# Designing an antibody Fv against a bacterial DUF2922 domain-containing protein

The target was a bacterial DUF2922 domain-containing protein: MAETLQMVFTTTQGRNTTLSVTDPDSEITALDVEAVMDSVITRNVFETTGGDIVSKVRSQIVSRDVDVLAEY

The starting Fv, numbered sequentially along each chain, was: VH: EVKLQESGPGLVAPSQSLSITCTVSGFSLTSKNVNWVRQPPGKGLEWLGMILRDGDTDYNSALKSRLSISKDNSKSQVFLKMNSLQTDDTARYYCARDVIITEEYPTFYWGQGTSVTVSS VL: DIELTQSPASLAVSLGQRATISCRASKSLGGNILIFLFWYQQKPGQPPKLLIYLASKRASGVPDRFWGSGSGTDFTLNIHPVEEEDAATYYCQHEFGFPTTFGAGTKLEIK

The predicted pose of the binder on its target:
Amino acid sequence: MAETLQMVFTTTQGRNTTLSVTDPDSEITALDVEAVMDSVITRNVFETTGGDIVSKVRSQIVSRDVDVLAEY
Amino acid sequence: EVKLQESGPGLVAPSQSLSITCTVSGFSLTSKNVNWVRQPPGKGLEWLGMILRDGDTDYNSALKSRLSISKDNSKSQVFLKMNSLQTDDTARYYCARDVIITEEYPTFYWGQGTSVTVSS
Amino acid sequence: DIELTQSPASLAVSLGQRATISCRASKSLGGNILIFLFWYQQKPGQPPKLLIYLASKRASGVPDRFWGSGSGTDFTLNIHPVEEEDAATYYCQHEFGFPTTFGAGTKLEIK
Repeated sequence: MAETLQMVFTTTQGRNTTLSVTDPDSEITALDVEAVMDSVITRNVFETTGGDIVSKVRSQIVSRDVDVLAEY
Repeated sequence: EVKLQESGPGLVAPSQSLSITCTVSGFSLTSKNVNWVRQPPGKGLEWLGMILRDGDTDYNSALKSRLSISKDNSKSQVFLKMNSLQTDDTARYYCARDVIITEEYPTFYWGQGTSVTVSS
Repeated sequence: DIELTQSPASLAVSLGQRATISCRASKSLGGNILIFLFWYQQKPGQPPKLLIYLASKRASGVPDRFWGSGSGTDFTLNIHPVEEEDAATYYCQHEFGFPTTFGAGTKLEIK
């Protein structure tokens, strides 16, 4: 099952932007993610179409399951 | 076009203070951080400190008591001051913008550096 | 403070062979989330140039013979095949938290 870590931020133009990491380490914690998000903001290392990243909104793990009902 | 250029005194006597100005263009000091890095002749790079877009500063722990970084956003200038210079402070001093990652490629910008010699 | 330990301090490599440069961090540089590790190349009389960002991604114009790898606290820069123009000093740097630090550098010579 593939998982994606999503780190969601606001930008200077008010739009949200998301930094995604595929198949994150199963042992990461919310504190680990917050430390990374804080560094992203403090270092201002990403340039987005919405401008600079300015604050954290949320972090989340998204996973996808497919139950095939039928093949024809 | 992004550019950073250092301007400093060249020669400084021991125990005196160093003042270096970094003049930037092509970006706003209210949106990007600026670092100071030095390199003694024949030696490695040493991060000195930085000033953040919001004006907060952070310094190399070993040098913190002798360093002060400030800026003037309206003049696009960042200032480095270092007190109590000794001969081992002889180095090339650089200002540099943090690496910025866009969708395709990073951008990075360093000045050419200014040479400072501490000698009687 | 996070320390970066580079090894070796210098190495001499024949043209066409592989150079491997190590950088070890005293603490994680963002876990396996985003790895705030960078590699720079510096030739005499020039400021450093960025080669690798986020541990493994090549900067613009950097040839495929350079690649970075690593996880946790152990990172490498590889150069294969080594060419004459690769004679330079290489630094790792982190930008995770404060203060930022550089490794001590690795001088690559072509023998």

All structures and binding effects here were computed rather than measured, and they may be mistaken.

1. Modeling suggested that, upon VL Gly97Tyr, the binder retained its affinity. The CDR-L3 glycine had only grazed target Ser39 and Arg43. The tyrosine's backbone hydrogen-bonded to Arg43, as did VL Glu95 and Thr100, but Glu95 lost its salt bridge there, perhaps an even trade. The starting design remained the incumbent.

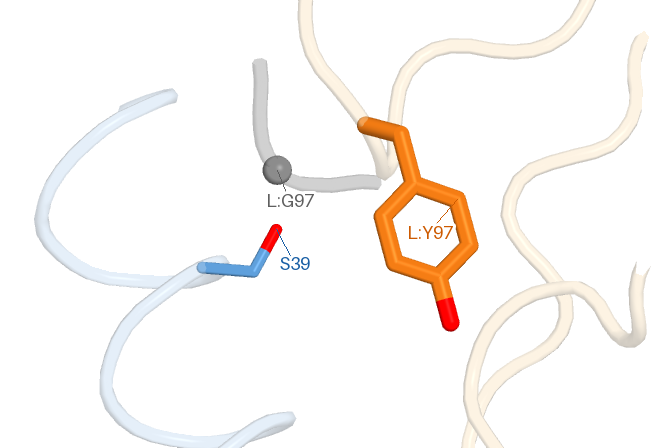
VL Gly97Tyr near target Ser39, with the old side chain in gray, the new in orange and target residues in blue. In every panel, a dashed line is a polar contact in that particular model; a bond that most other predictions lack is treated as absent in the text.

2. Introducing VL Ile33Val kept the predicted affinity level. In CDR-L1, isoleucine had lain against target Leu5, Met7, Ile28, Asp32, Val33 and Val36. The shorter valine no longer reached Leu5 or Ile28, while VL Leu34 picked up target Val21. This largely hydrophobic patch seemed to tolerate the trim, and the incumbent stayed.

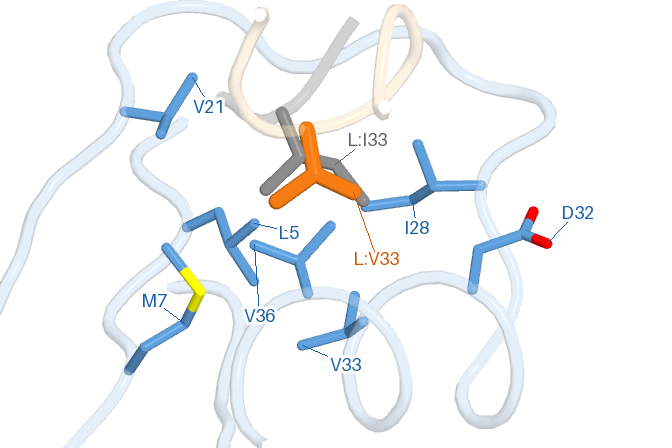
VL Ile33Val with target Leu5, Met7, Val21, Ile28, Asp32, Val33 and Val36.

3. The VH Val99Leu variant was predicted to be less able to bind. This CDR-H3 valine had brushed target Val45, and leucine brushed Asn44 as well. Such faint contacts did not explain the loss. Valine was kept.

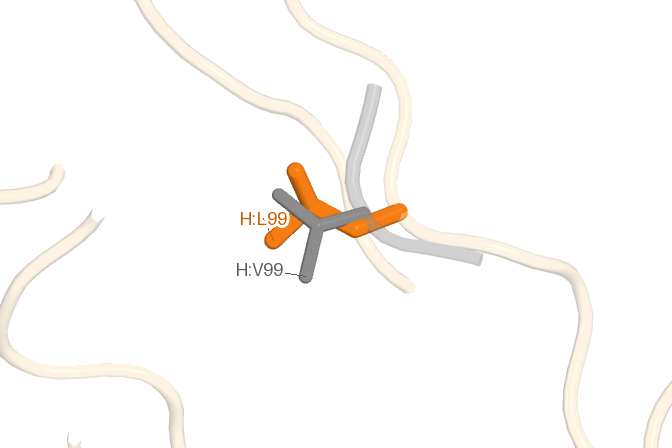
VH Val99Leu, with no target residue close enough to be drawn.

4. With VL Gly97Tyr + Phe98Arg, modeling suggested that affinity held. Tyr97 made no lasting contact, and Arg98 merely skimmed target Thr42, where phenylalanine had rested against both Thr42 and Arg43. New contacts from VL Phe36 to target Val45 and from the VL Phe96 backbone to target Ser39 may have compensated. Neither edit was adopted.

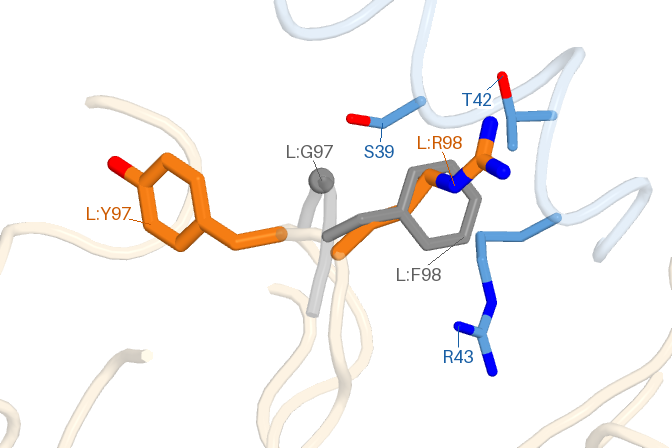
VL Gly97Tyr + Phe98Arg with target Ser39, Thr42 and Arg43.

5. Introducing VL Gly97Arg left the computed affinity about the same. Arginine swapped glycine's light contacts for an equally light one with target Ala35 and found no salt bridge. Hydrogen bonds appeared elsewhere, to target Ser39, Arg43 and Asn44, without displacing the incumbent.

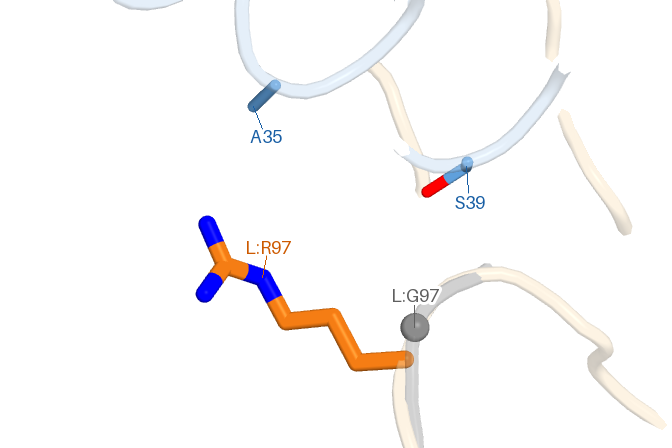
VL Gly97Arg with target Ala35 and Ser39.

6. The VH Ile100Arg variant was predicted to be better able to bind. In CDR-H3, isoleucine had simply leaned on target Glu47. Arginine kept that contact, formed salt bridges with target Glu47 and Asp52, and hydrogen-bonded to the side chain and backbone of Asn44. A long, positive side chain probably suited this acidic loop region better than a hydrocarbon. This became the incumbent.

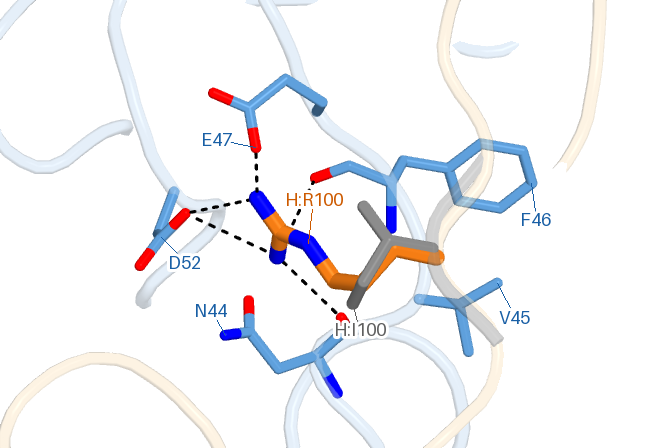
VH Ile100Arg with target Asn44, Val45, Phe46, Glu47 and Asp52.

7. Modeling suggested that, upon VL Phe96Ile, the binder lost affinity. The CDR-L3 ring had covered Ala35, Val36 and Ser39 on a target helix, whereas isoleucine only grazed Ser39. VL Phe36 and Gly97 also lost their contacts with Ser39. A smaller, branched side chain apparently could not cover this surface, so phenylalanine stayed.

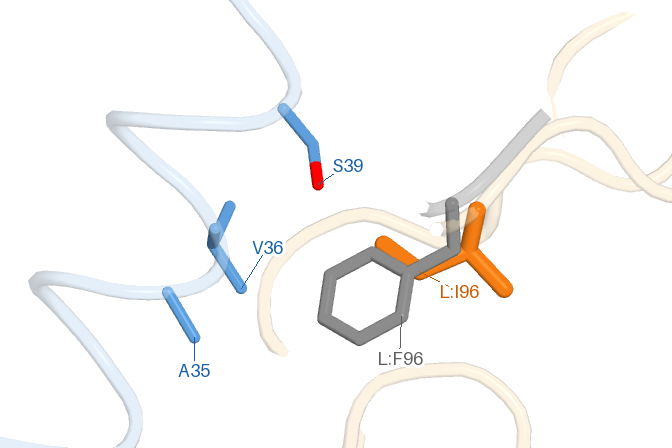
VL Phe96Ile with target Ala35, Val36 and Ser39.

8. Introducing VH Lys32Arg preserved the predicted affinity. In the incumbent, this CDR-H1 lysine only brushed target Asn44 and Asp52, and arginine made a salt bridge to Asp52. VH Arg53 and Arg100 already paired with that aspartate, which may be why it added little. Lysine was retained.

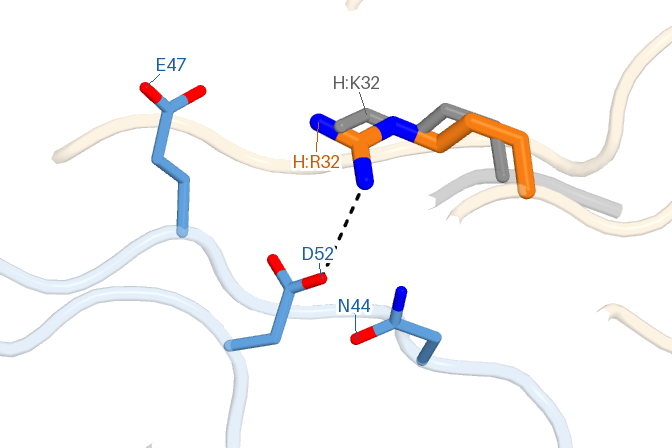
VH Lys32Arg with target Asn44, Glu47 and Asp52.

9. The VH Leu52Ile + VL Gly31Phe variant was expected to bind better. Position 52, in CDR-H2, skimmed target Thr42 with either residue. In CDR-L1, Phe31 settled against Asp32 of the target helix, where glycine had held nothing, while VL Asn32 let go of target Pro24 and Asp25. The ring was the more visible change, but neither edit was tested alone. Both entered the incumbent.

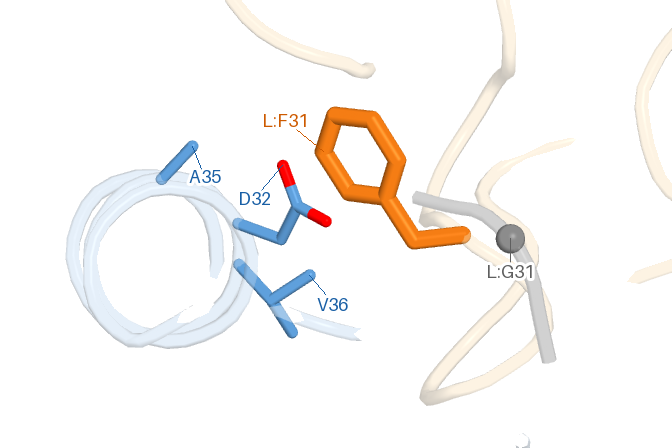
VL Gly31Phe with target Asp32, Ala35 and Val36.

10. Upon VH Ile52Leu + VL Gly97Ala, modeling suggested a loss of affinity. The restored leucine still only skimmed target Thr42. Alanine lacked glycine's backbone hydrogen bond to target Ser39, although VL Phe96 gained one. Target Arg43 lost VH Met50 and its salt bridge to VL Glu95 but gained other contacts. Either edit could have been responsible, and both were dropped.

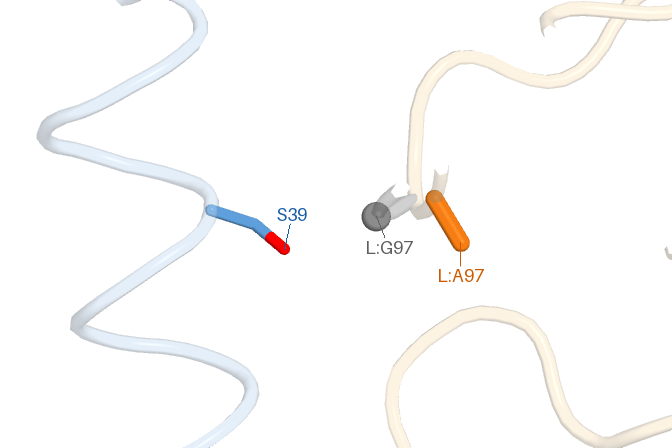
VL Gly97Ala with target Ser39.

11. Introducing VL Glu95Phe lowered the predicted affinity. The CDR-L3 glutamate had both lain against target Arg43 and formed a salt bridge with it. Phenylalanine kept only the packing, and the hydrogen bond from VL Thr100 to Arg43 also went. An uncharged ring seemed a poorer partner for the arginine, so glutamate stayed.

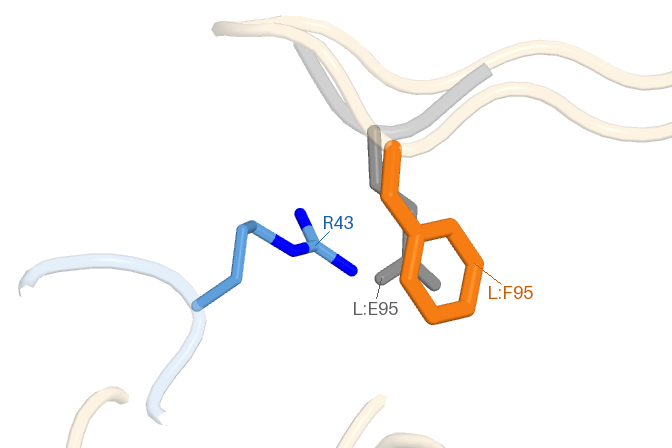
VL Glu95Phe with target Arg43.

12. The VH Asp98Lys + VL Asn32Arg variant was predicted to be far less able to bind. Asp98, in CDR-H3, had formed a salt bridge with target Arg43, and Asn32, in CDR-L1, a hydrogen bond with target Asp25. The variant's complex was too uncertain for new contacts to be read. Repulsion between lysine and Arg43 was plausible, but the edits were not separated. The incumbent stood.

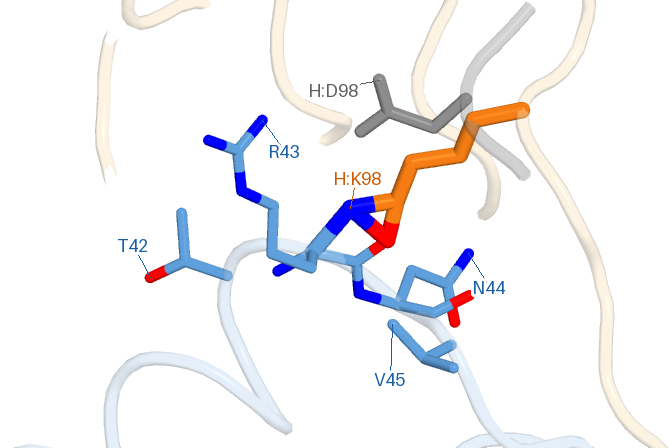
VH Asp98Lys with target Thr42, Arg43, Asn44 and Val45.

13. Modeling suggested that, upon VH Asn35Ile + VL Gly30Ser, the binder lost much of its affinity. Asn35, in CDR-H1, had lightly touched target Arg43, and Gly30, in CDR-L1, target Val36. Neither replacement held a contact, and hydrogen bonds from VL Gly97 to target Ser39 and VL Thr100 to Arg43 disappeared, though other contacts formed. These shifts hardly explained so large a drop. Both edits were discarded.

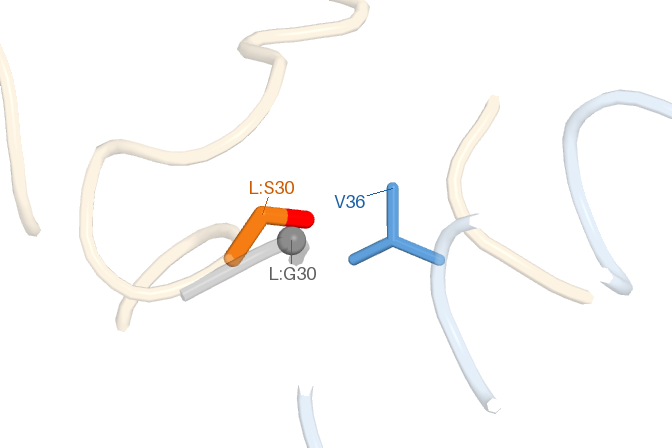
VL Gly30Ser with target Val36.

14. Introducing VL Gly97Trp maintained the predicted affinity. The backbone hydrogen bond at this position moved from target Ser39 to Arg43. That arginine lost its salt bridges to VH Asp98 and VL Glu95, but gained a backbone hydrogen bond from Glu95 and contact with VL Phe98. Its partners could apparently rearrange at little cost. The incumbent was unchanged.

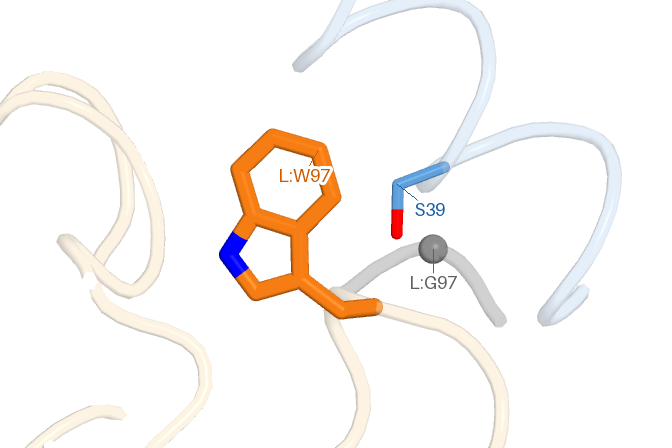
VL Gly97Trp with target Ser39.

15. The VL Phe96Trp variant was expected to bind less well. Tryptophan covered the same target Ala35, Val36 and Ser39 as phenylalanine, but VL Gly97 lost its backbone hydrogen bond to Ser39, as it had with isoleucine at 96. Perhaps phenylalanine's particular shape let the loop sit close to the helix. It was kept.

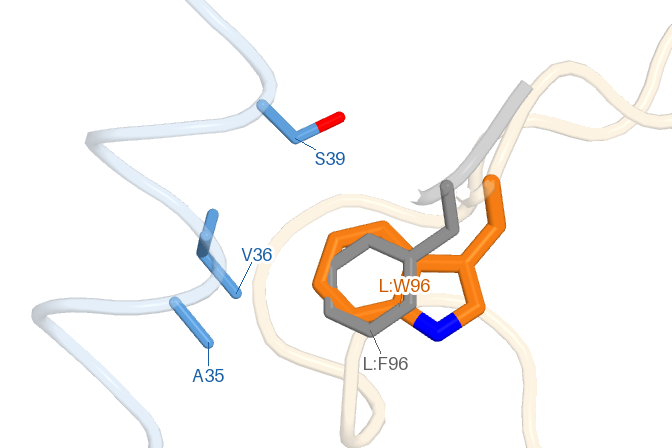
VL Phe96Trp with target Ala35, Val36 and Ser39.

16. With VH Thr102Ile, modeling suggested that the binder retained its affinity. Both residues rested against target Glu47 from CDR-H3, so the hydroxyl seemed dispensable. VH Arg100 lost its packing against Glu47, while VL Phe36 gained contact with target Val36. Threonine remained.

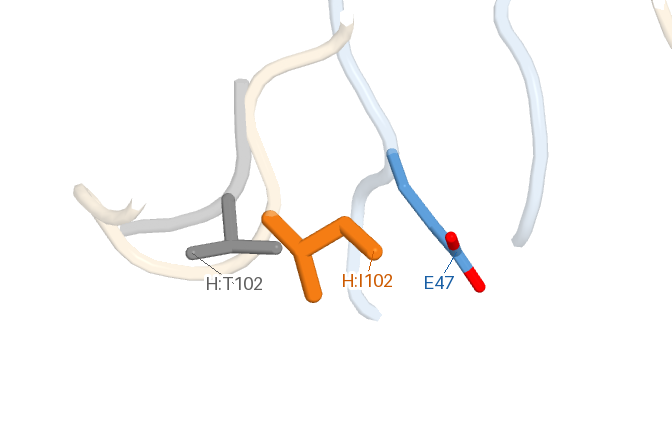
VH Thr102Ile with target Glu47.

17. Introducing VL Pro99Thr raised the predicted affinity. The CDR-L3 proline had no lasting hold on the target, whereas threonine's backbone hydrogen-bonded to target Arg43. VH Asn33 also regained its bond to the Arg43 backbone, and VL Phe31 reached target Ala35. Removing proline's ring may have freed the main chain to face the arginine. This became the incumbent.

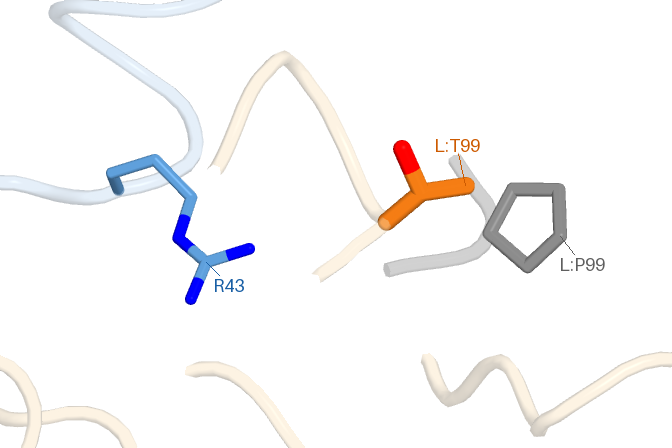
VL Pro99Thr with target Arg43.

18. The VL Gly97Ala variant was predicted to be just as able to bind. Alanine made the same backbone hydrogen bonds to target Ser39 and Arg43 as glycine now did, and glycine stayed. This hinted that the loss in variant 10 owed something to VH Ile52Leu, although VL position 99 had changed in between.

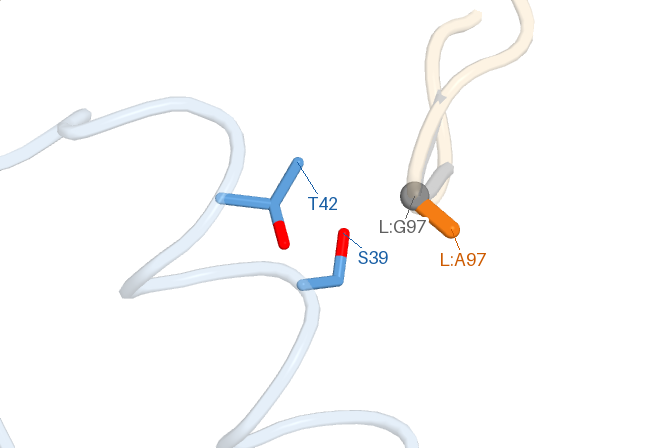
VL Gly97Ala with target Ser39 and Thr42.

The best design overall was variant 17, carrying VH Leu52Ile + Ile100Arg and VL Gly31Phe + Pro99Thr. It was predicted to bind far better than the start, with a confidently modeled interface.

Its sequence was: VH: EVKLQESGPGLVAPSQSLSITCTVSGFSLTSKNVNWVRQPPGKGLEWLGMIIRDGDTDYNSALKSRLSISKDNSKSQVFLKMNSLQTDDTARYYCARDVRITEEYPTFYWGQGTSVTVSS VL: DIELTQSPASLAVSLGQRATISCRASKSLGFNILIFLFWYQQKPGQPPKLLIYLASKRASGVPDRFWGSGSGTDFTLNIHPVEEEDAATYYCQHEFGFTTTFGAGTKLEIK

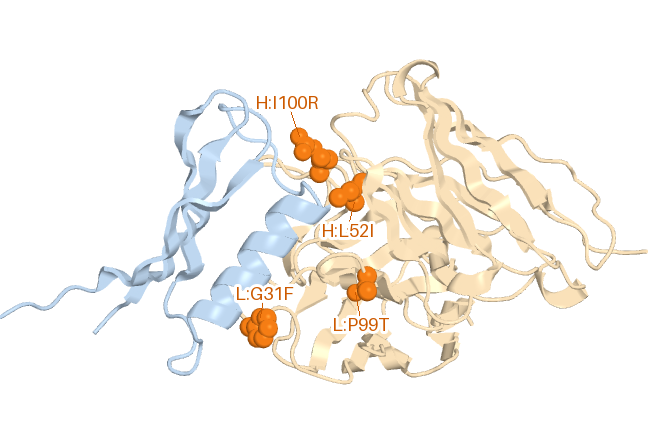
The final complex, with the target in pale blue, the binder in pale orange and side chains that differ from the start as orange spheres.

So what did this target want? At its acidic loop region, the predictions favored positive, hydrogen-bonding side chains: VH Arg100 for target Asn44, Glu47 and Asp52, alongside VH Arg53. Nearby, VH Ile101 paired backbone to backbone with target Val45 and Glu47. Around target Arg43, they favored acidic and polar partners, namely VH Asp98, VL Glu95 and VL Thr100, with threonine rather than proline at VL 99. Along the target helix and adjoining hydrophobic patch, they favored nonpolar cover from VL Phe96, Leu34 and either isoleucine or valine at VL 33. VL Phe31 added to that cover, though its predicted gain came jointly with VH Ile52.

The predictions gave no reward for a larger side chain at VL 97, arginine at VH 32 or isoleucine at VH 102. They argued against isoleucine or tryptophan at VL 96, phenylalanine at VL 95 and leucine at VH 99. They also disfavored VH Ile52Leu + VL Gly97Ala and, most strongly, the pairs VH Asp98Lys + VL Asn32Arg and VH Asn35Ile + VL Gly30Ser.